Researcher: The target is UPF0235 protein Mia14_0446, or possibly one domain of it: MKILVSVIPNSRKSEVIKISDSSFKVKVDAPPVEGKANSRLITILSDYFNVPKSSITIVKGSLSKRKVIEIDDNILNK

The starting binder is an antibody Fv: VH: QVQLQESGPGLVKPSQTLSLTCSFSGFSMSSDDFIMGWIRQPSGKGLEWLAHIDYNDDKHYNPSLKSRLTISKDTSKNQVSLKITSVTAADTAVYFCAHEPVIPPYIDYWGQGTLVTVSS VL: DIQMTQSTSSLSASVGDRVTITCRASQSVYFFLNWYQQKPGKAVKLLIYYISSLHSGVPSRFSGSGSGTDYTLTISSLQQEDFATYFCQQEDNDILTFGQGTKLEIK

The predicted pose of the binder on its target:
């Protein structure tokens, strides 16, 4: 499954805001430097979707606030 | 009601700096959905994206023009501005300011455009 | 840098025709493919986002499709008011690029 994620770094608290079935706004409580925001994003999405971090891949937009995220479909059988 | 209005010099001489201002209403510069940018269109030609700036003052530029472009915002005036240095006849175009939300990634509002002509 | 190509610069069609406008990307754009309509003297208008989602207020005769590198805008029954230039657009790492545009002329 592929989803669109808009990342807001430097937030006081992490938060996932669902915009649609395939698009999310994610507030990340980490700075947008040295991959910290991306690593924290994967952790936040892992917790939100209740899937392993290894099932989550940034396939596009790794240097952008707008990212395409792939999540392994076999794990989303909830 | 969202409104965007470009203001520009009309005529600029070659080698000068072109300065454009977009005045807007109907949304906040501090909103995490605030992205404003500039697009141009030479007569009878396609659209060329130039730059955008977000609520966090993050800026992005068309790579082919990056060395000549400066985008900025003025929160006290609700304005976004673009400067293009060292202009030539190739910079003659209609210039649009535009708004885009962070998500979805599209341009939802365009200004009517302002013509800038670079001529001796 | 992703290049967007609209190989057809101009199309002529009659009211009631089904019209298809194509756009090719130099690499996959995933969700980030939008379509815009430009008419002389009017603000540019968003038609379609996320490849196939209709923007609010856009007539249902407009549809978008495609995947990978090949994308289309379809007008199922052309109306007089559809006489315009149509642009595809993508965004990659906060860099936006447009196709060259396709001018739709009604005969």
């Amino acid at each position: 499954m592929k989803i669109l994620v808009s990342v807001i770094p430097n937030s006081r608290k992490s938060e996932v805001i669902k915009i649609s079935d395939s698009s999310f706004k994610v507030k990340v409580d980490a700075p947008p430097v040295e991959g910290k925001a991306n690593s924290r994003l994967i952790t936040i999405l892992s917790d939100y979707f209740n899937v392993p971090k290894s099932s989550i891949t940034i396939v596009k937009g790794s240097l952008s606030k707008r990212k395409v995220i792939e999540i392994d479909d076999n794990i989303l059988n909830k | 009601q969202v409104q965007l209005q470009e203001s520009g010099p009309g005529l600029v001489k070659p080698s000068q700096t072109l300065s454009l201002t977009c005045s807007f209403s109907g949304f906040s510069m501090s909103s995490d959905d605030f992205i404003m940018g500039w697009i141009r269109q030479p007569s009878g030609k396609g659209l060329e994206w130039l730059a955008h700036i977000d609520y966090n003052d993050d800026k992005h530029y068309n790579p082919s023009l990056k060395s000549r472009l400066t985008i900025s915002k003025d929160t006290s005036k609700n304005q976004v501005s673009l400067k293009i240095t060292s202009v030539t006849a190739a910079d003659t175009a209609v210039y649009f300011c535009a708004h885009e939300p962070v998500i979805p990634p599209y341009i939802d509002y365009w200004g009517q455009g302002t013509l800038v002509t670079v001529s001796s | 840098d992703i290049q967007m190509t609209q190989s057809t610069s101009s199309l002529s069609a009659s009211v009631g025709d089904r019209v298809t406008i194509t756009c090719r990307a130099s690499q996959s754009v995933y969700f980030f493919l939008n379509w815009y309509q430009q008419k002389p003297g009017k603000a540019v208008k968003l038609l379609i986002y996320y490849i196939s989602s209709l923007h609010s207020g856009v007539p249902s005769r407009f549809s978008g499709s495609g995947s990978g590198t090949d994308y289309t805008l379809t007008i199922s029954s052309l109306q007089q008011e559809d006489f315009a230039t149509y642009f595809c657009q993508q965004e990659d790492n906060d860099i936006l690029t447009f196709g060259q545009g396709t001018k739709l002329e009604i005969k």

Where do they meet?

Modeller: Along the target's strands and its loop from G61 to K65. Target L4 and V68 offer a hydrophobic patch, covered by light F31, light F32, heavy I103 and their neighbours. Target K25, K65 and R66 form salt bridges with acidic binder residues, and target K60 lies against the light chain. Numbering runs sequentially along each chain and follows no antibody scheme. All the structures and binding outcomes here are computed predictions, not measurements. Each variant is compared with the reference, the best design so far.

Researcher: How does light F31W/D94F alter the way the binder recognises the target?

Modeller: Predicted recognition worsens. In the reference, light F31 in CDR-L1 rests against target K2, I3, L4 and V68, while light D94 in CDR-L3 hydrogen-bonds to target S64 and pairs with target K65. The variant cannot be placed reliably. The larger ring or the lost charge could be responsible, but the swaps come together, and both are dropped.

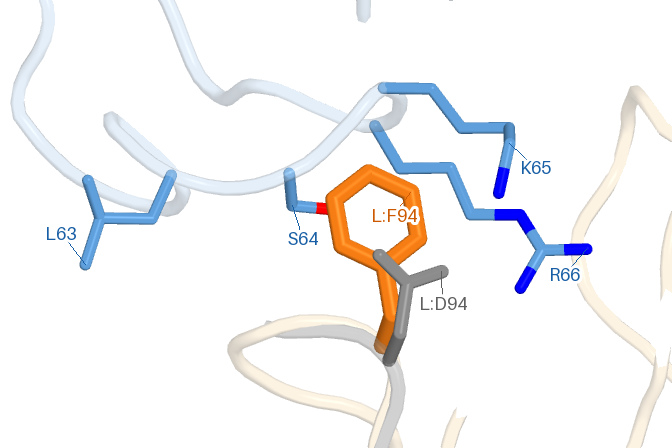
Light D94F is overlaid on the reference pose near target S64 and K65, with the old side chain gray, the new one orange and target residues blue. The close-ups each come from a single predicted structure, whose polar contacts are dashed; the text counts only contacts that most of the models share.

Researcher: Is heavy E100I expected to increase affinity?

Modeller: No, a decrease is expected. Heavy E100 in CDR-H3 lies against target R66 and forms a salt bridge with it. Isoleucine cannot balance the arginine's charge, which probably explains the loss, though there is no dependable pose to inspect.

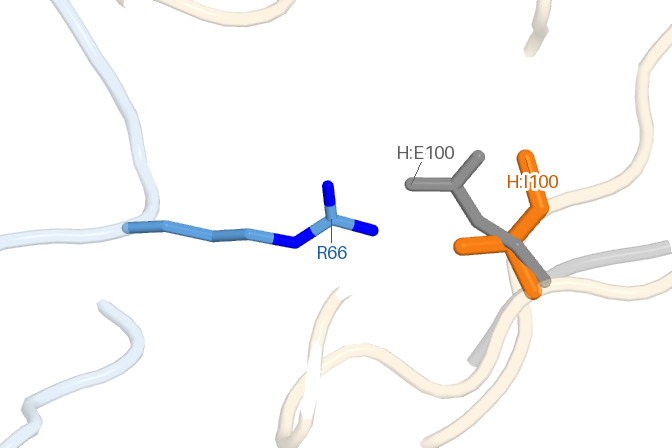
Heavy E100I is shown beside target R66.

Researcher: Is binding lower or higher after heavy P105Q?

Modeller: Neither; it is predicted to be essentially the same, so the reference stands. Heavy P105 in CDR-H3 touches target L4 and R66, whereas glutamine reaches only the arginine. Heavy E100 and light E91 also sit less snugly against that arginine, but their salt bridges survive, which may be what matters.

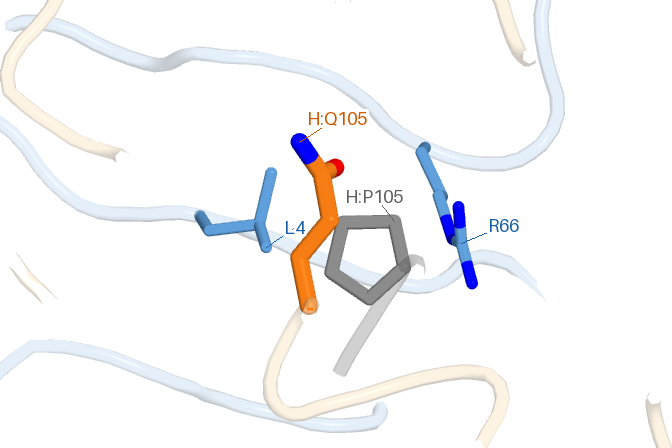
Heavy P105Q is shown with target L4 and R66.

Researcher: Would the heavy E100L variant bind more weakly than the reference, or more strongly?

Modeller: More weakly, the prediction says. Leucine also removes the salt bridge to target R66 and leaves the binder's placement uncertain. With both hydrophobic replacements faring worse, I infer that this position needs its negative charge.

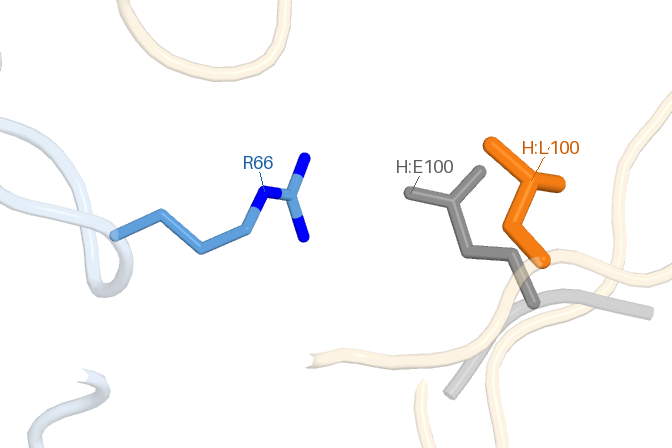
Heavy E100L is shown beside target R66.

Researcher: Should heavy I103D be avoided?

Modeller: Yes, predicted binding drops. Heavy I103 in CDR-H3 lies across target L4, S6 and S23 on the strands. No trustworthy pose emerges with aspartate. A short, charged side chain is costly to take out of water and probably covers this uncharged surface poorly.

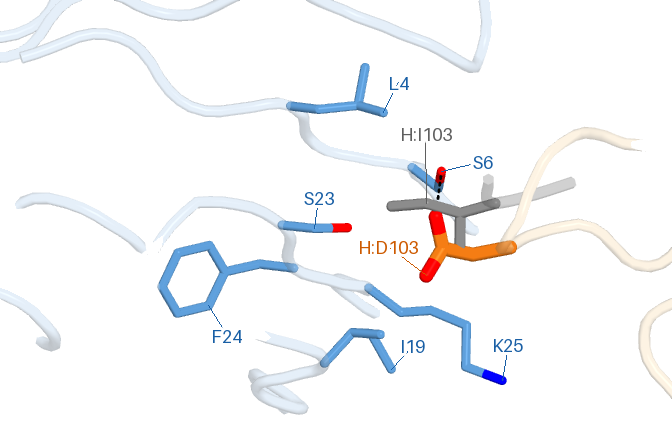
Heavy I103D is shown among target L4, S6 and S23.

Researcher: What is the expected outcome of heavy N56D relative to the reference?

Modeller: Likely improved, and this variant becomes the reference. Heavy N56 in CDR-H2 has no lasting contact, but the similarly sized aspartate forms a salt bridge with target K65. Elsewhere, heavy V102 settles against target R66, while heavy E100 loses its close fit there and heavy P101 its backbone hydrogen bond. Heavy D32 also leaves target I8. The added charge pairing seems to outweigh those losses.

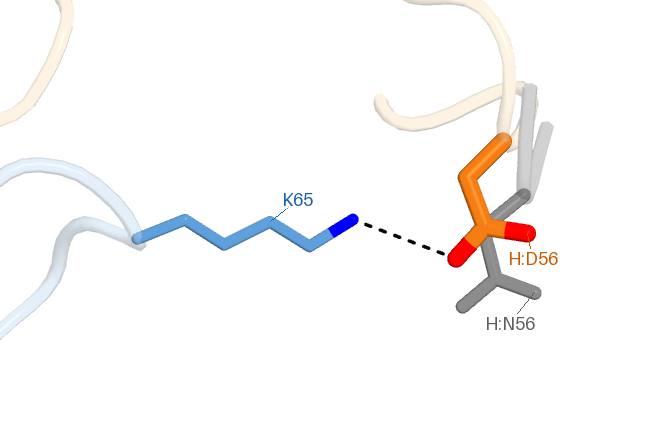
Heavy N56D is shown beside target K65.

Researcher: How does light S53R alter recognition?

Modeller: Predicted recognition is unchanged, and the swap is not kept. Neither serine nor arginine at this CDR-L2 position holds a contact with the target, so the added charge apparently has little to act on.

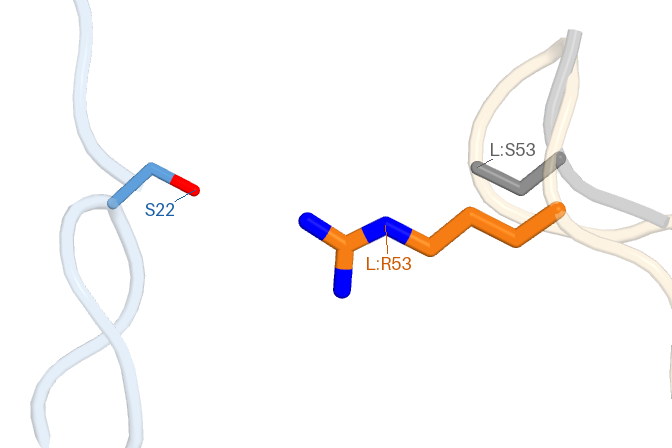
Light S53R is shown with target S22.

Researcher: Is light I51V expected to increase affinity?

Modeller: No change is expected, so isoleucine stays. The swap trims a CDR-L2 side chain that makes no persistent contact with the target in either form.

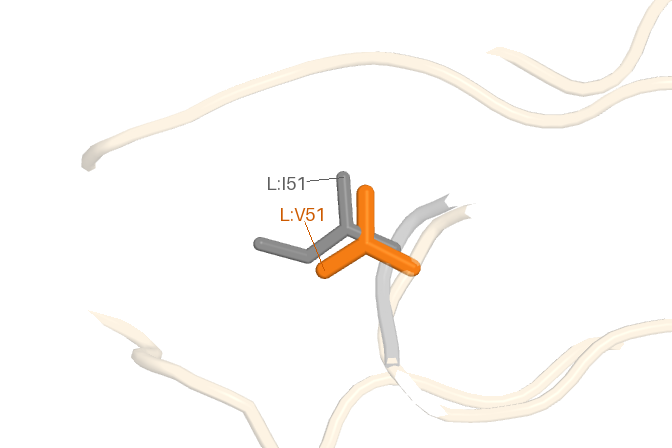
Light I51V is shown with no target residue near enough to draw.

Researcher: Is binding lower or higher after light F32D?

Modeller: Essentially the same, as modelled. Light F32 in CDR-L1 leans on target L4, K60 and V68. Aspartate gives up that packing for a salt bridge with target K60, and heavy I103 gains contact with target S23. The exchange appears to balance, and the reference keeps phenylalanine.

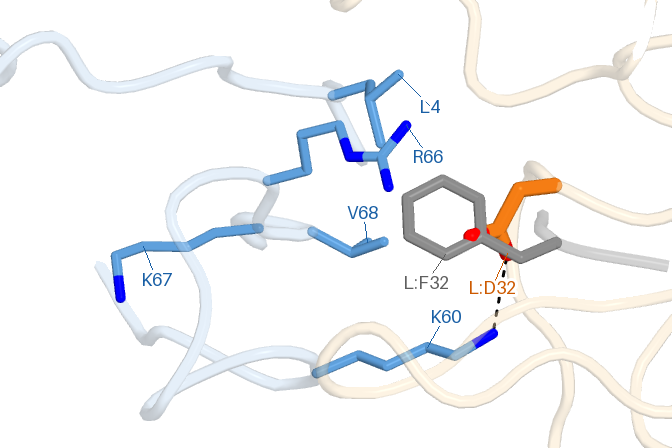
Light F32D is shown among target L4, K60, R66 and V68.

Researcher: Would the light V29W variant bind more weakly or more strongly?

Modeller: More weakly, by prediction. Light V29 in CDR-L1 only grazes target K60. Tryptophan makes fuller contact, and heavy V102 gains a backbone hydrogen bond to target R66. However, light Y30 loses target V59 and K60, and light F31 loses target L4. The bulky ring probably makes room for itself at its neighbours' expense, so valine stays.

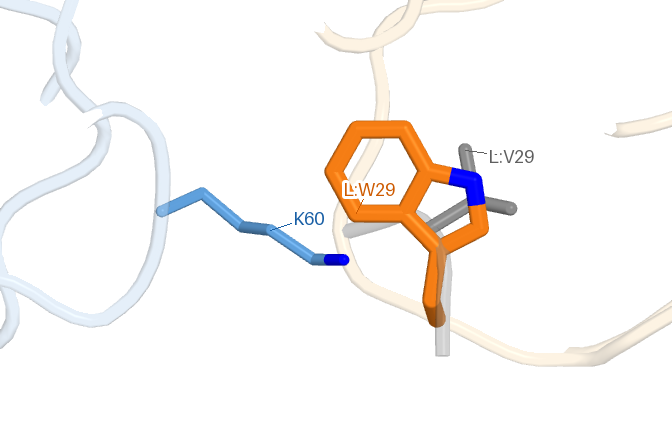
Light V29W is shown beside target K60.

Researcher: Should heavy I35D be avoided?

Modeller: Not necessarily; it is predicted to be neutral, though it is not carried forward. Heavy I35 in CDR-H1 just brushes target R66, and aspartate forms a salt bridge there. Heavy P101 and V102 gain backbone hydrogen bonds to that arginine, and heavy D32 regains target I8. In return, heavy V102 and P105 lose their packing against the arginine, and light N93 loses a hydrogen bond to the target S62 backbone. The gains and losses seem to cancel.

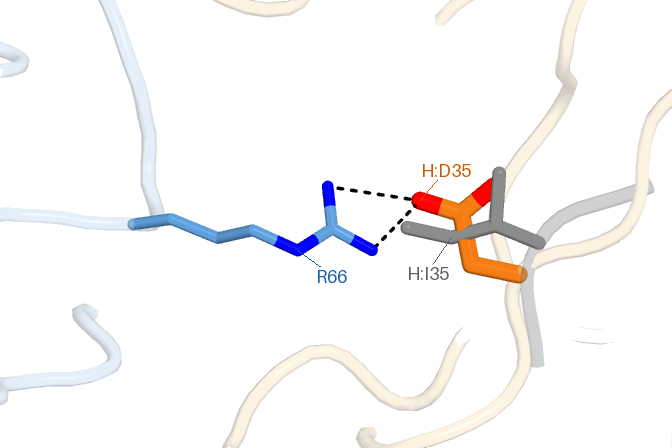
Heavy I35D is shown beside target R66.

Researcher: What is the expected outcome of light F31D?

Modeller: Likely comparable to the reference, which stays. The ring's contacts with target K2, I3, L4 and V68 give way to a salt bridge with target K2. As at light position 32, a lysine beside the hydrophobic patch seems to let an acid stand in for an aromatic residue.

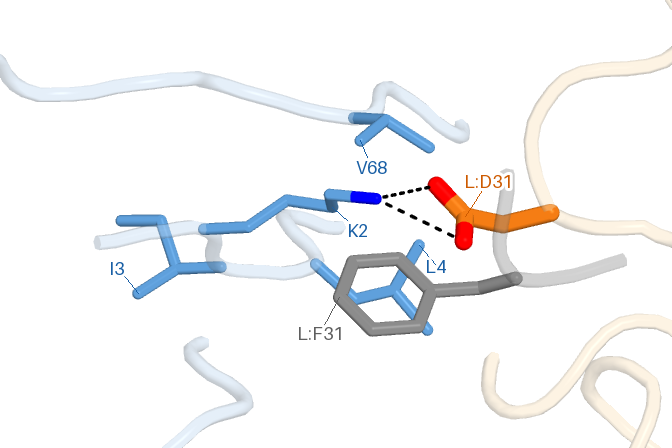
Light F31D is shown among target K2, I3, L4 and V68.

Researcher: How does light N93L alter recognition?

Modeller: It is unchanged in the prediction, so asparagine stays. Light N93 in CDR-L3 touches target G61 and L63 and hydrogen-bonds to the backbone of target S62 and L63. Leucine's side chain cannot make those bonds. It lies against target K60 and R66 instead, with a backbone hydrogen bond to the latter. The heavy chain gains some contacts and both chains lose others, suggesting a different fit of similar quality.

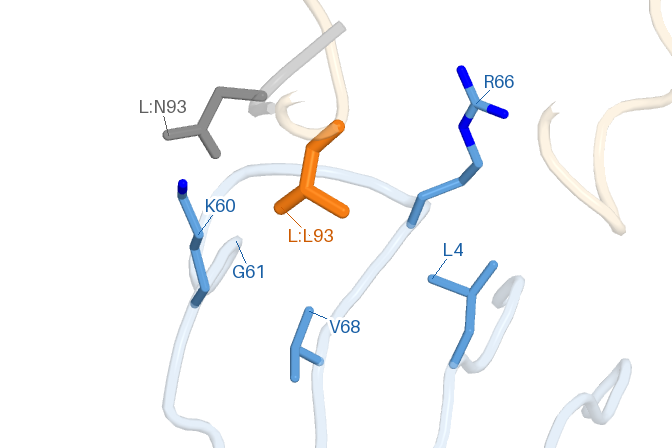
Light N93L is shown near target K60, G61 and R66, with the old binder overlaid on the new pose.

Researcher: Is heavy I103K expected to increase affinity?

Modeller: No, a decrease is expected. Heavy I103 covers target L4 and S6 in this reference, while lysine only skims target S6 and R66. Since either charge fares worse here, hydrophobic coverage looks like the requirement.

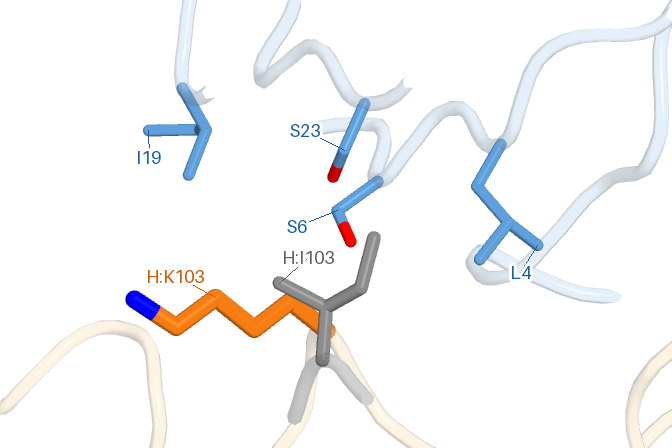
Heavy I103K is shown with target L4, S6, I19 and S23.

Researcher: Is binding lower or higher after heavy D58L/light D92R?

Modeller: Far lower in the prediction, and neither swap is kept. In the reference, heavy D58 in CDR-H2 forms a salt bridge with target K65, and light D92 in CDR-L3 sits against target K60. The variant has no reliable pose. Removing an acid beside one lysine and putting a positive charge beside another could both hurt, but their shares cannot be separated.

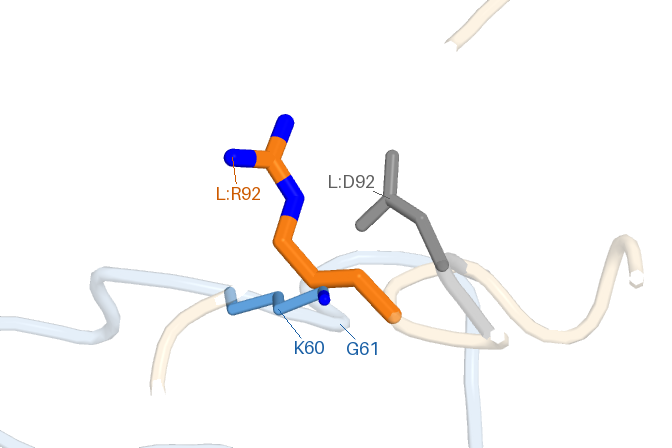
Light D92R is overlaid on the reference pose near target K60 and G61.

Researcher: Would the heavy Y106A/light L96I variant bind more weakly or more strongly?

Modeller: More strongly, by prediction, and both swaps enter the reference. Neither position, in CDR-H3 and CDR-L3 respectively, keeps a contact with the target before or after. However, heavy I103 now reaches target I19 and S23, and heavy P105 meets target L4. The effect may be indirect, letting CDR-H3 settle onto the strands, and neither swap can be credited alone.

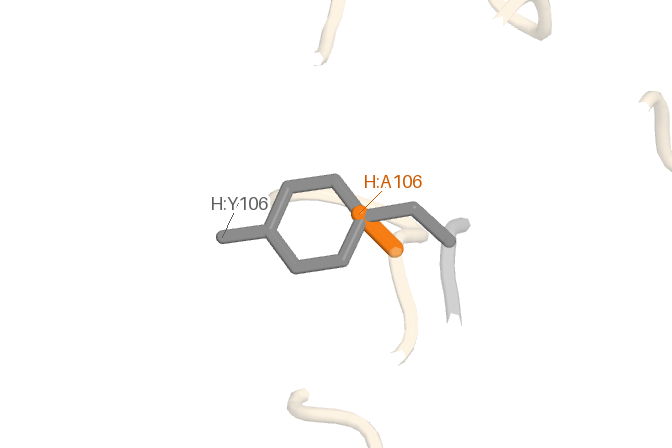
Heavy Y106A is shown with no target residue near enough to draw.

Researcher: Should heavy D33E/light D92S be avoided?

Modeller: Yes, predicted binding drops sharply. Heavy D33 in CDR-H1 pairs with target K25. Glutamate keeps that bridge, adds one to target K27 and touches target I8. Serine at light 92 retains little of the aspartate's contact with target K60, light F32 loses that lysine too, and other contacts shift both ways. These changes do not readily explain so large a drop. Both severe losses involve replacing light D92, which is suggestive, but neither isolates it.

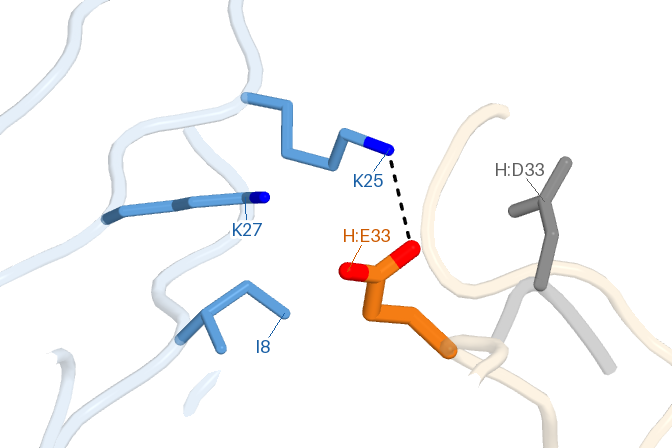
Heavy D33E is shown with target I8, K25 and K27.

Researcher: What is the expected outcome of heavy V102Q?

Modeller: Likely improved, so it joins the reference. Heavy V102 in CDR-H3 rests against target R66. Glutamine preserves that contact and adds a hydrogen bond, a plausible source of the gain, since an amide oxygen suits arginine's donor groups. Meanwhile, heavy D32 regains target I8, heavy D33 loses its bridge to target K25, and heavy I103 leaves target I19.

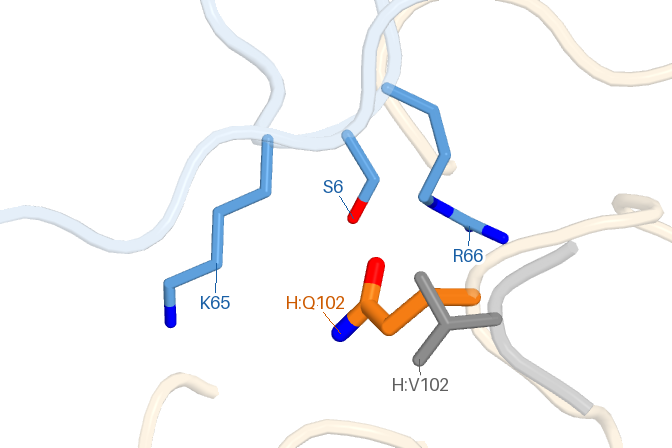
Heavy V102Q is shown with target S6, K65 and R66.

Researcher: Which design is best overall?

Modeller: The one carrying heavy N56D/V102Q/Y106A and light L96I. It is predicted to bind far better than the start, with moderate confidence in the modelled interface. Its sequence is: VH: QVQLQESGPGLVKPSQTLSLTCSFSGFSMSSDDFIMGWIRQPSGKGLEWLAHIDYDDDKHYNPSLKSRLTISKDTSKNQVSLKITSVTAADTAVYFCAHEPQIPPAIDYWGQGTLVTVSS VL: DIQMTQSTSSLSASVGDRVTITCRASQSVYFFLNWYQQKPGKAVKLLIYYISSLHSGVPSRFSGSGSGTDYTLTISSLQQEDFATYFCQQEDNDIITFGQGTKLEIK

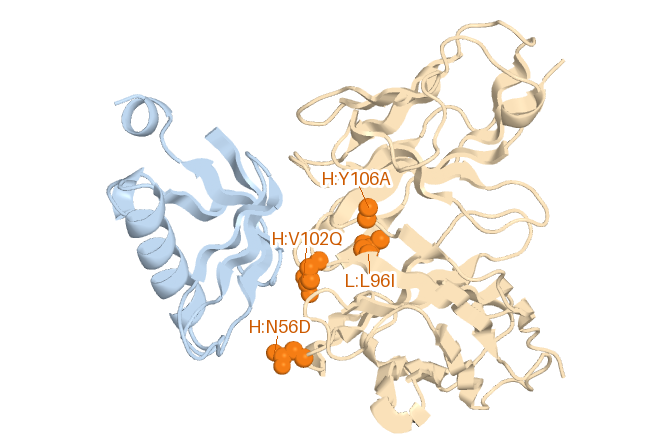
The whole final complex is shown with the target pale blue, the binder pale orange and the side chains that differ from the start as orange spheres.

Researcher: What does this target want from a binder?

Modeller: The predictions favor acids facing its basic residues and hydrophobic cover on its strands. Target R66 pairs with heavy E100, light E91 and light D94, and glutamine at heavy 102 adds a hydrogen bond. Target K65 takes aspartates at heavy 54, 56 and 58, target K25 takes heavy D32, and target K60 takes light D92. An extra salt bridge does not always pay, as heavy I35D shows.

Over target L4 and S6, the predictions favor a hydrophobic side chain at heavy 103. Light Y30, F31 and F32 cover the area around target V68, although either phenylalanine can singly become an aspartate that pairs with a nearby lysine. Away from direct contact, heavy A106 and light I96 are favored as a pair.

The predictions argue against aliphatic replacements for heavy E100, a charge at heavy 103 and a bulky ring at light 29. They also suggest caution in removing the acids at heavy 58, light 92 and light 94, though that evidence comes only from paired swaps.